# Minibinder design against a HigA family antidote protein

Target, a bacterial addiction module antidote protein of the HigA family: MTDAPVTIGMRPPHPGVFIREEVLEPLDLSVAQAADALGVRRATLSDLVNGKAALSPEMALRIEKAFGMSMDTLLKMQAWFDACAMRDRSDQIAVKRFVPKASAQS

Starting design, a 75-residue minibinder: EEEEETEEERLERRIRQYLAYAVAIYGGDPDAAVTRSELLEAGNRFASELFPSPSSPELVRRLKRILRRGVRLFQ

The two are predicted to dock like this:
């Protein structure tokens, strides 16, 4: 059976928003409760789950330890979020392709 | 406060967001056109790699159910 290709039509969301919607909400955890479980300040976690702060490697490891989510996969999620956001703003970055003078010594 | 989404709209948004990660990570392009079979494989792989040793079986089951529902929504 051959399916016609489809597109998602949406960018990957901020990883913090994903964590709030797919981890905290299903577990009925408040930000305060989750912050306690992660050993971080409530404000630190609030910034993450509201999309104000990037998911750091340390936070990804804490989430892996507390909730069993792969740190490696979480970091891939952050990387793709950052990449998509930057590509959407590509025209705001004025940089030309570097052109090497020659493959050999000049 | 944001305007209220319907429950169906909220579910569809979350399904698309979940699948967008899968397509980006395993297809290398979040804008890729993929077949339904490719989407299912990417989504299953994403769910399995995100929760390789689940501390909450309910979360894993929920995410995999969302994936299967999401593939059907792309008719």
């Amino acid at each position: 059976m051959t399916d016609a290709p489809v597109t998602i039509g949406m960018r990957p969301p901020h990883p913090g928003v994903f964590i709030r919607e797919e981890v905290l909400e299903p577990l009925d955890l408040s930000v305060a409760q989750a912050a306690d479980a992660l050993g971080v300040r409530r404000a630190t976690l609030s910034d993450l789950v509201n999309g104000k702060a990037a998911l750091s490697p340390e936070m990804a490891l804490r989430i892996e330890k507390a909730f069993g989510m792969s740190m490696d996969t979480l970091l891939k999620m952050q990387a793709w979020f950052d990449a998509c956001a930057m590509r959407d703003r590509s025209d705001q970055i004025a940089v030309k392709r570097f052109v090497p003078k020659a493959s050999a010594q000049s | 406060e944001e305007e209220e989404e319907t429950e169906e709209e909220r579910l569809e948004r979350r399904i698309r967001q979940y699948l967008a990660y899968a397509v980006a990570i395993y297809g290398g392009d979040p804008d890729a056109a993929v077949t339904r079979s490719e989407l299912l494989e990417a989504g299953n792989r994403f769910a399995s790699e995100l929760f390789p040793s689940p501390s909450s079986p309910e979360l894993v089951r929920r995410l995999k159910r969302i994936l299967r529902r999401g593939v059907r929504l792309f008719q």

The site combines the target's extended N-terminal segment (Asp3 to Pro13), a helix bearing Phe18 and the acidic Glu21, Glu22 and Glu25, and a largely nonpolar surface between Phe67 and Cys84. The binder meets it with three helices and their connecting loops. All structures and outcomes here reflect a computational model's view of the interface, not laboratory measurements.

## Round 1: R14W and A32F

Against the starting design, this pair is predicted to be strongly deleterious. In binder helix 1, Arg14 forms salt bridges with target Glu22 and Glu25. Tryptophan covers more surface but cannot pair charges, a likely drawback beside this acidic patch. Binder loop residue 32 only grazes the target in either form.

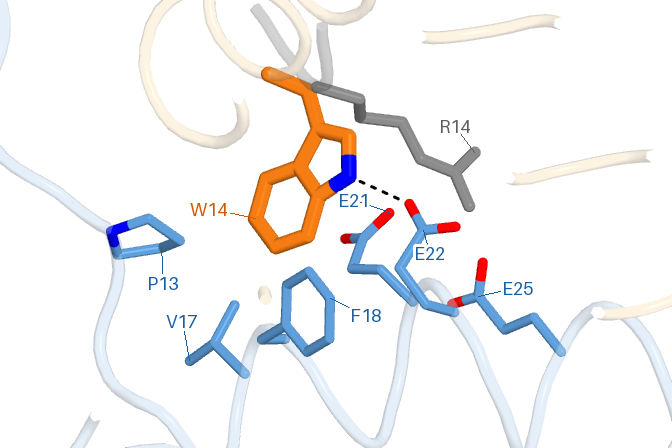
R14W, with the old side chain gray, the new one orange, and target residues including Phe18, Glu21, Glu22 and Glu25 blue. Throughout, dashed lines are the polar contacts of just the one model drawn; only those that persist from model to model count as bonds in the text.

## Round 2: I25V and F74N

The combination is computed to be unfavorable. In binder helix 1, Val25 keeps target Lys76 but trades Trp80 for Met77. In helix 3, Asn74 retains target Val6 and loses Ile8, plausibly because a small polar group suits that greasy pair poorly.

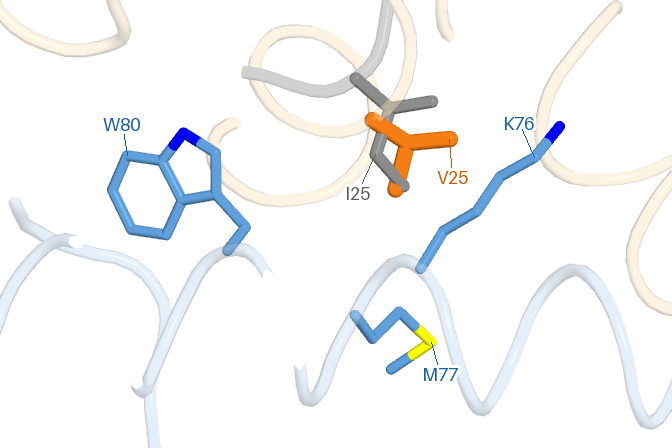
I25V beside target Lys76, Met77 and Trp80.

## Round 3: I25V

Alone, I25V is also predicted to be deleterious. Binder Ile25 rests against target Lys76 and Trp80, whereas valine, one carbon smaller, only brushes Lys76. The shorter reach probably explains the cost.

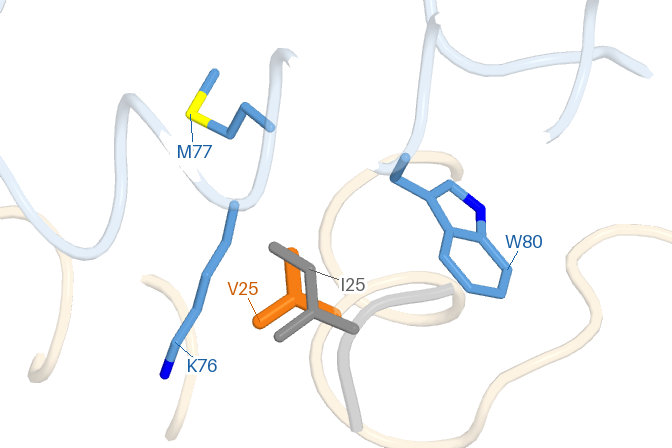
I25V with target Lys76, Met77 and Trp80.

## Round 4: V34L

This mutation is predicted to be beneficial, and the variant becomes the current lead. Either binder loop residue makes the same backbone hydrogen bond with target Val6. The flanking Ala33 and Thr35 gain contacts with target Pro5 and Asp3, respectively, so leucine may act indirectly by seating the loop better.

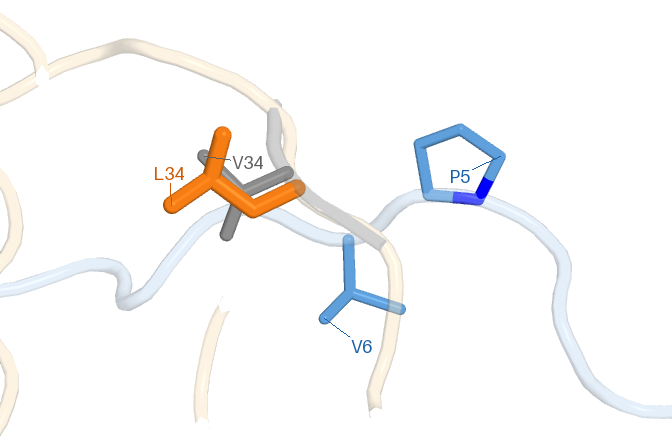
V34L near target Pro5 and Val6.

## Round 5: A24R and S55D

Relative to the current lead, these mutations are predicted to be damaging. Binder residue 24, in helix 1, still lies against target Trp80, while loop residue 55 loses its faint contact with target Phe67 and Gly68. Neither new charge finds a partner on the target, which may contribute.

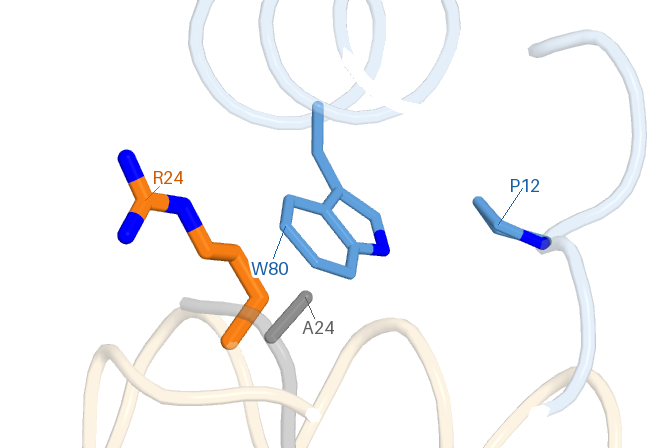
A24R with target Pro12 and Trp80.

## Round 6: A33P

Proline here is computed to be highly unfavorable. The binder loop keeps its contact with target Pro5, but binder Gln17 loses target Met10 and binder Pro30 loses target Cys84. Proline's restricted backbone may distort the loop and shift the surrounding interface.

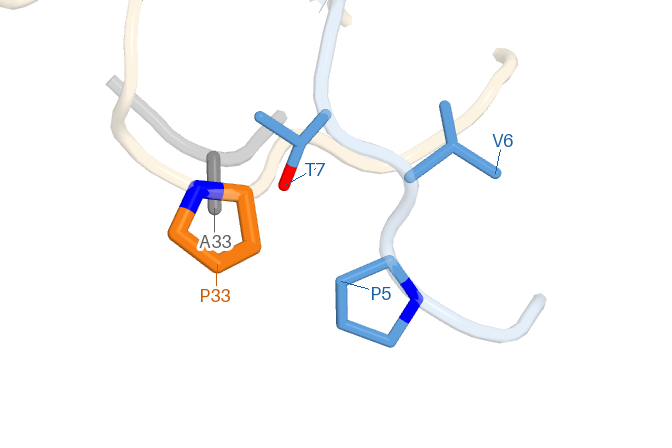
A33P alongside target Pro5, Val6 and Thr7.

## Round 7: Y21M and E49D

The pair is predicted to be advantageous, and both mutations are carried forward. In binder helix 1, Met21 keeps target Pro12, Pro13 and Met77, giving up Phe18 and tyrosine's hydrogen bonds to the target backbone. In helix 2, Asp49 preserves a backbone hydrogen bond to target Thr73. Flexible methionine may fit its nonpolar surroundings more easily, though neither mutation is tested alone.

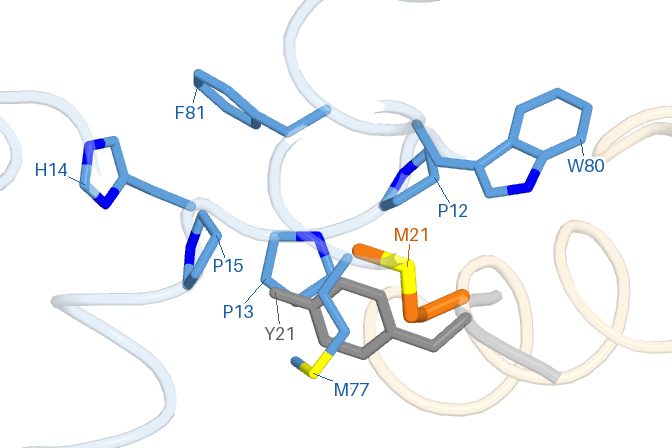
Y21M among target Pro12, Pro13, His14, Met77 and Trp80.

## Round 8: R36L

R36L is predicted to be severely damaging. In binder helix 2, leucine keeps the backbone hydrogen bond to target Asp3 and adds contact with Val6. These local contacts do not explain the result, although elsewhere binder Met21 and Pro30 both lose target Pro12.

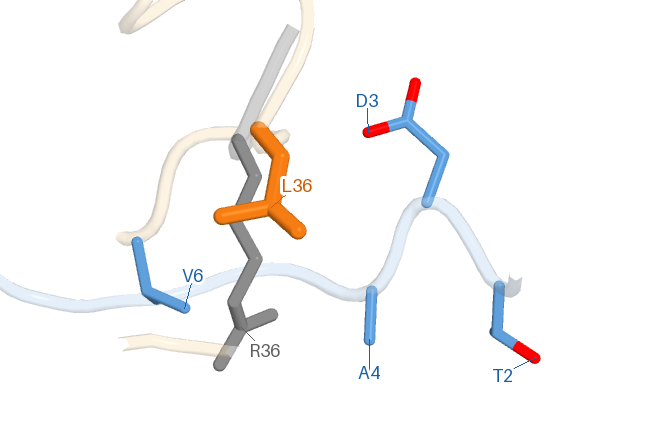
R36L near target Thr2, Asp3, Ala4 and Val6.

## Round 9: Y18L and L34K

Together these are computed to be very unfavorable. In binder helix 1, Tyr18 lies against target Pro13 and Phe18 and hydrogen-bonds to Glu21 and Glu22; leucine retains only Phe18. Binder Lys34 keeps the backbone bond to target Val6. Losing tyrosine's combination of ring and hydroxyl is a plausible cause, but lysine may share the blame.

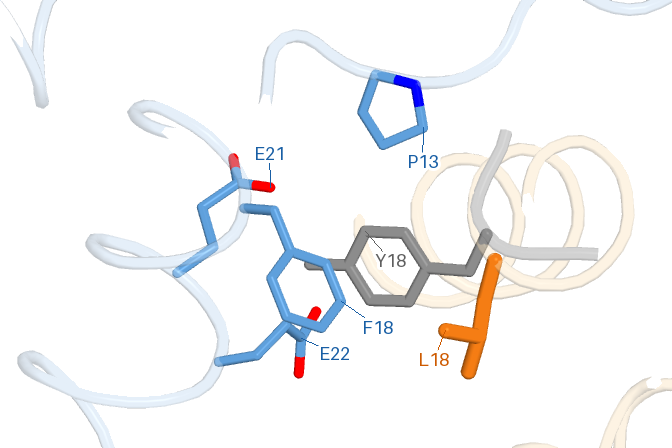
Y18L facing target Pro13, Phe18, Glu21 and Glu22.

## Round 10: D49H and Q75L

The predicted effect is deleterious. Binder His49 lacks the backbone hydrogen bond that aspartate makes to target Thr73. At the binder's C-terminus, where glutamine has no lasting contact, Leu75 merely skims target Val6 and Ile8, apparently too little to compensate.

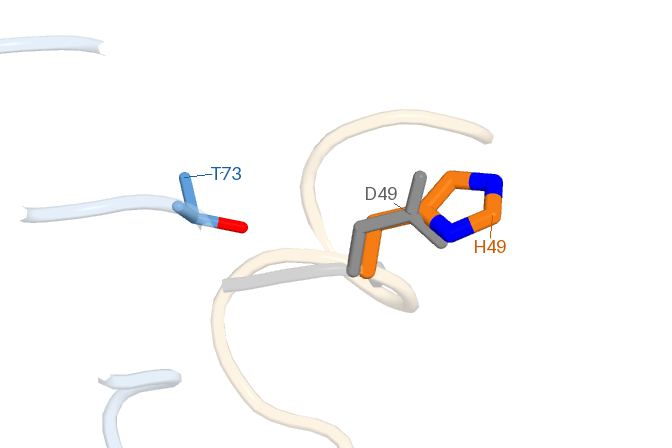
D49H beside target Thr73.

## Round 11: I25V and F74Y

This pair is computed to be favorable, and both mutations join the current lead. Binder residue 25 touches target Lys76 before and after. Binder Tyr74 keeps target Val6, reaches Ile8 and hydrogen-bonds to the Ile8 backbone. Since I25V alone is unfavorable in the starting design, tyrosine is the likelier source of the gain, though it is not isolated.

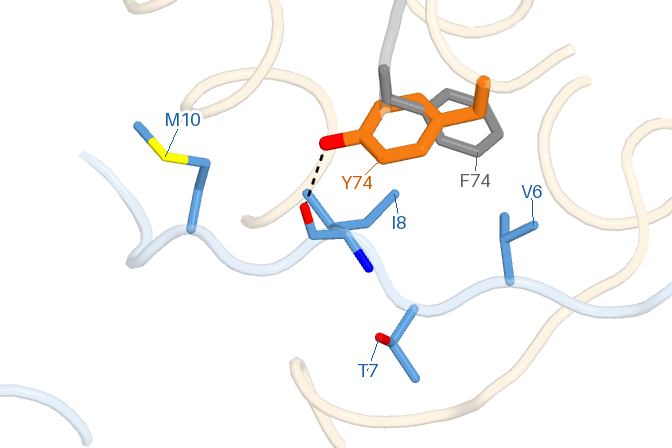
F74Y with target Val6, Thr7, Ile8 and Met10.

## Round 12: R36L and S56L

The two leucines are predicted to be strongly deleterious. Binder residue 36 loses its backbone hydrogen bond to target Asp3, while loop residue 56 goes from grazing target Leu27 to nestling against Leu27 and Phe67. As in round 8, added nonpolar contact fails to rescue a design carrying R36L.

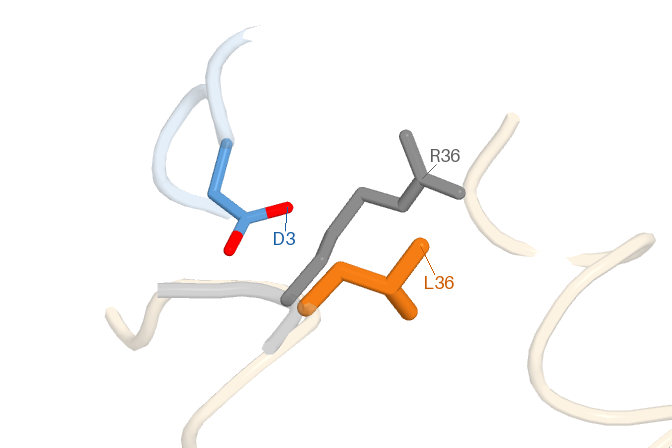
R36L next to target Asp3.

## Round 13: A33P and I66Q

This variant is predicted to be highly damaging to the interface. Binder residue 33 stays in loose contact with target Pro5 to Thr7, and residue 66 in helix 3 loses a marginal contact with target Glu22. Such small changes explain little, but the outcome fits the backbone restriction suggested in round 6.

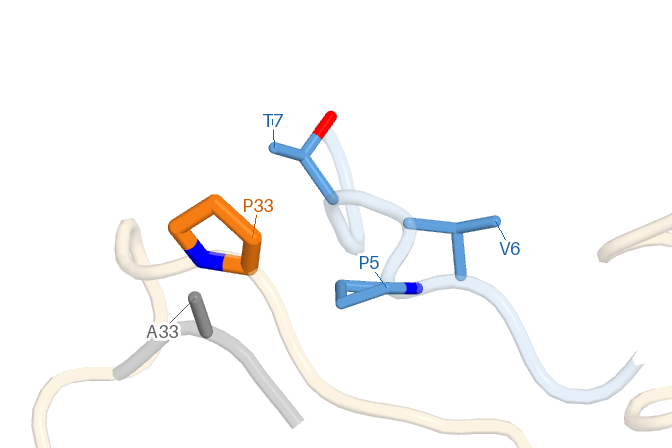
A33P near target Pro5, Val6 and Thr7.

## Round 14: S37T and Y74F

The computed outcome is sharply unfavorable. In binder helix 2, Thr37 keeps serine's backbone hydrogen bond to target Asp3 but loses the side-chain one. Binder Phe74 still touches target Val6 and Ile8, without a hydroxyl to bond to the Ile8 backbone. Either polar loss could matter.

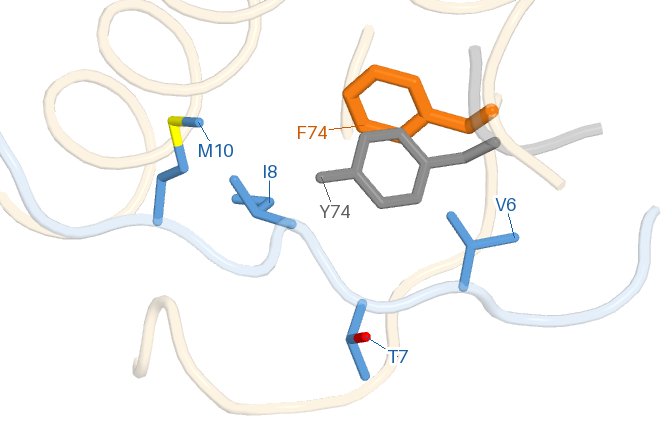
Y74F with target Val6, Thr7, Ile8 and Met10.

## Round 15: A20L and R62N

These mutations are predicted to be severely deleterious. In binder helix 1, Leu20 meets the same target residues as alanine (Ile8, Met10 and Pro12) and may crowd them. In helix 3, Asn62 gives up arginine's salt bridge with target Glu22 and its contact with Pro26.

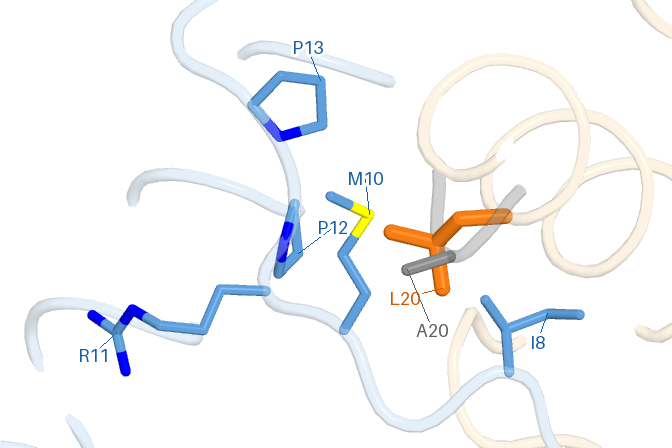
A20L among target Ile8, Met10, Arg11, Pro12 and Pro13.

## Round 16: R16K and P54G

The pair is predicted to be neutral, and the current lead stays unchanged. In binder helix 1, Lys16 touches target Met10 as arginine does. Binder loop residue 54 loses only glancing contacts with target Phe67 and Gly68, which may be why little changes overall.

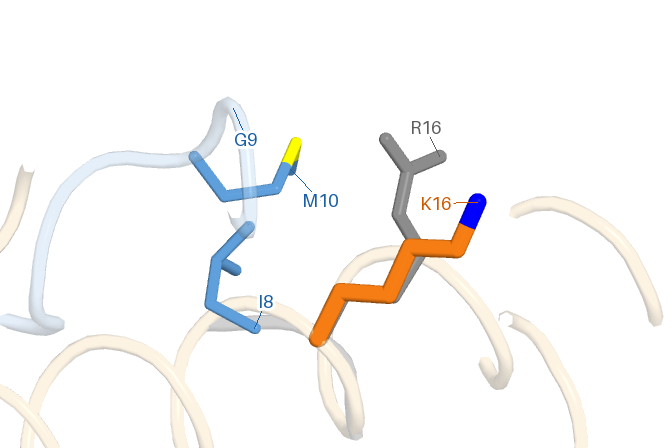
R16K beside target Ile8, Gly9 and Met10.

## Round 17: R62K

This single mutation is computed to be strongly unfavorable. Binder Lys62 keeps the positive charge, yet loses the salt bridge to target Glu22 and scarcely reaches Pro26. Arginine's length and broad guanidinium group therefore seem to matter, consistent with round 15.

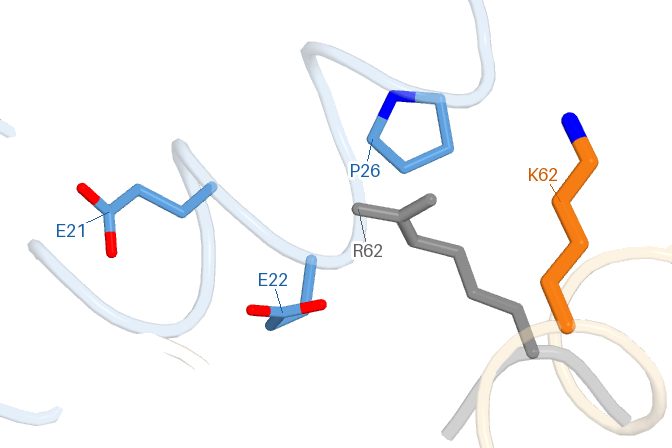
R62K facing target Glu21, Glu22 and Pro26.

## Round 18: Q17L and P52S

In combination, these are predicted to be very damaging. In binder helix 1, Leu17 keeps target Met10 and Pro13 and adds Phe18. Binder loop residue 52 leaves target Ser70 and only skims Gly68. Losing glutamine's polarity or proline's rigidity could be responsible; the two cannot be separated here.

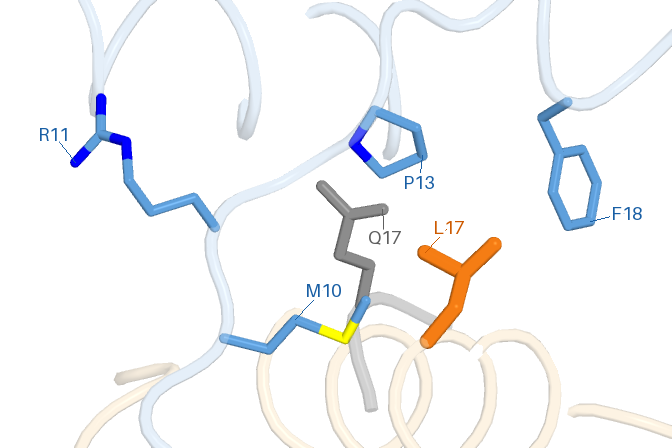
Q17L with target Met10, Arg11, Pro13 and Phe18.

## The best design

The round 11 design is the best overall and is computed to be far more favorable than the start, with a confidently predicted interface. It carries Y21M, I25V, V34L, E49D and F74Y.

Final sequence: EEEEETEEERLERRIRQYLAMAVAVYGGDPDAALTRSELLEAGNRFASDLFPSPSSPELVRRLKRILRRGVRLYQ

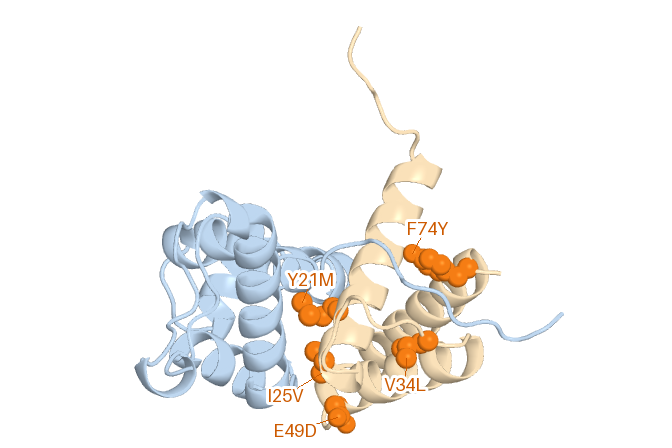
The final complex, with the target pale blue, the binder pale orange and side chains that differ from the start as orange spheres.

## What this target wants from a binder

Along the target's N-terminal segment, the predictions favor hydrogen bonds supported by nonpolar contact. Binder Leu34 pairs its backbone with target Val6, binder Arg36 and Ser37 hold target Asp3, and binder Tyr74 offers both ring and hydroxyl to target Ile8.

At the acidic helix, they favor arginine at binder positions 14 and 62, paired with target Glu21 and Glu22, and a tyrosine at 18 that bonds to both glutamates.

Across the nonpolar surface, the favored design sets small Ala20 and flexible Met21 against target Pro12, and Ala24 and Pro30 against target Trp80. Binder Leu50, Phe51 and Leu59 cover the patch around target Phe18, Val23 and Met69.

The predictions argue most directly against proline at binder position 33, leucine at 36 and lysine at 62. Valine at 25 is unfavorable alone, despite its presence in the best design. Paired mutations also caution against removing the charge at 14 or the tyrosines at 18 and 74, and against enlarging 20 or 24. Extra hydrophobic contact is generally a poor predicted trade for a well-placed polar interaction.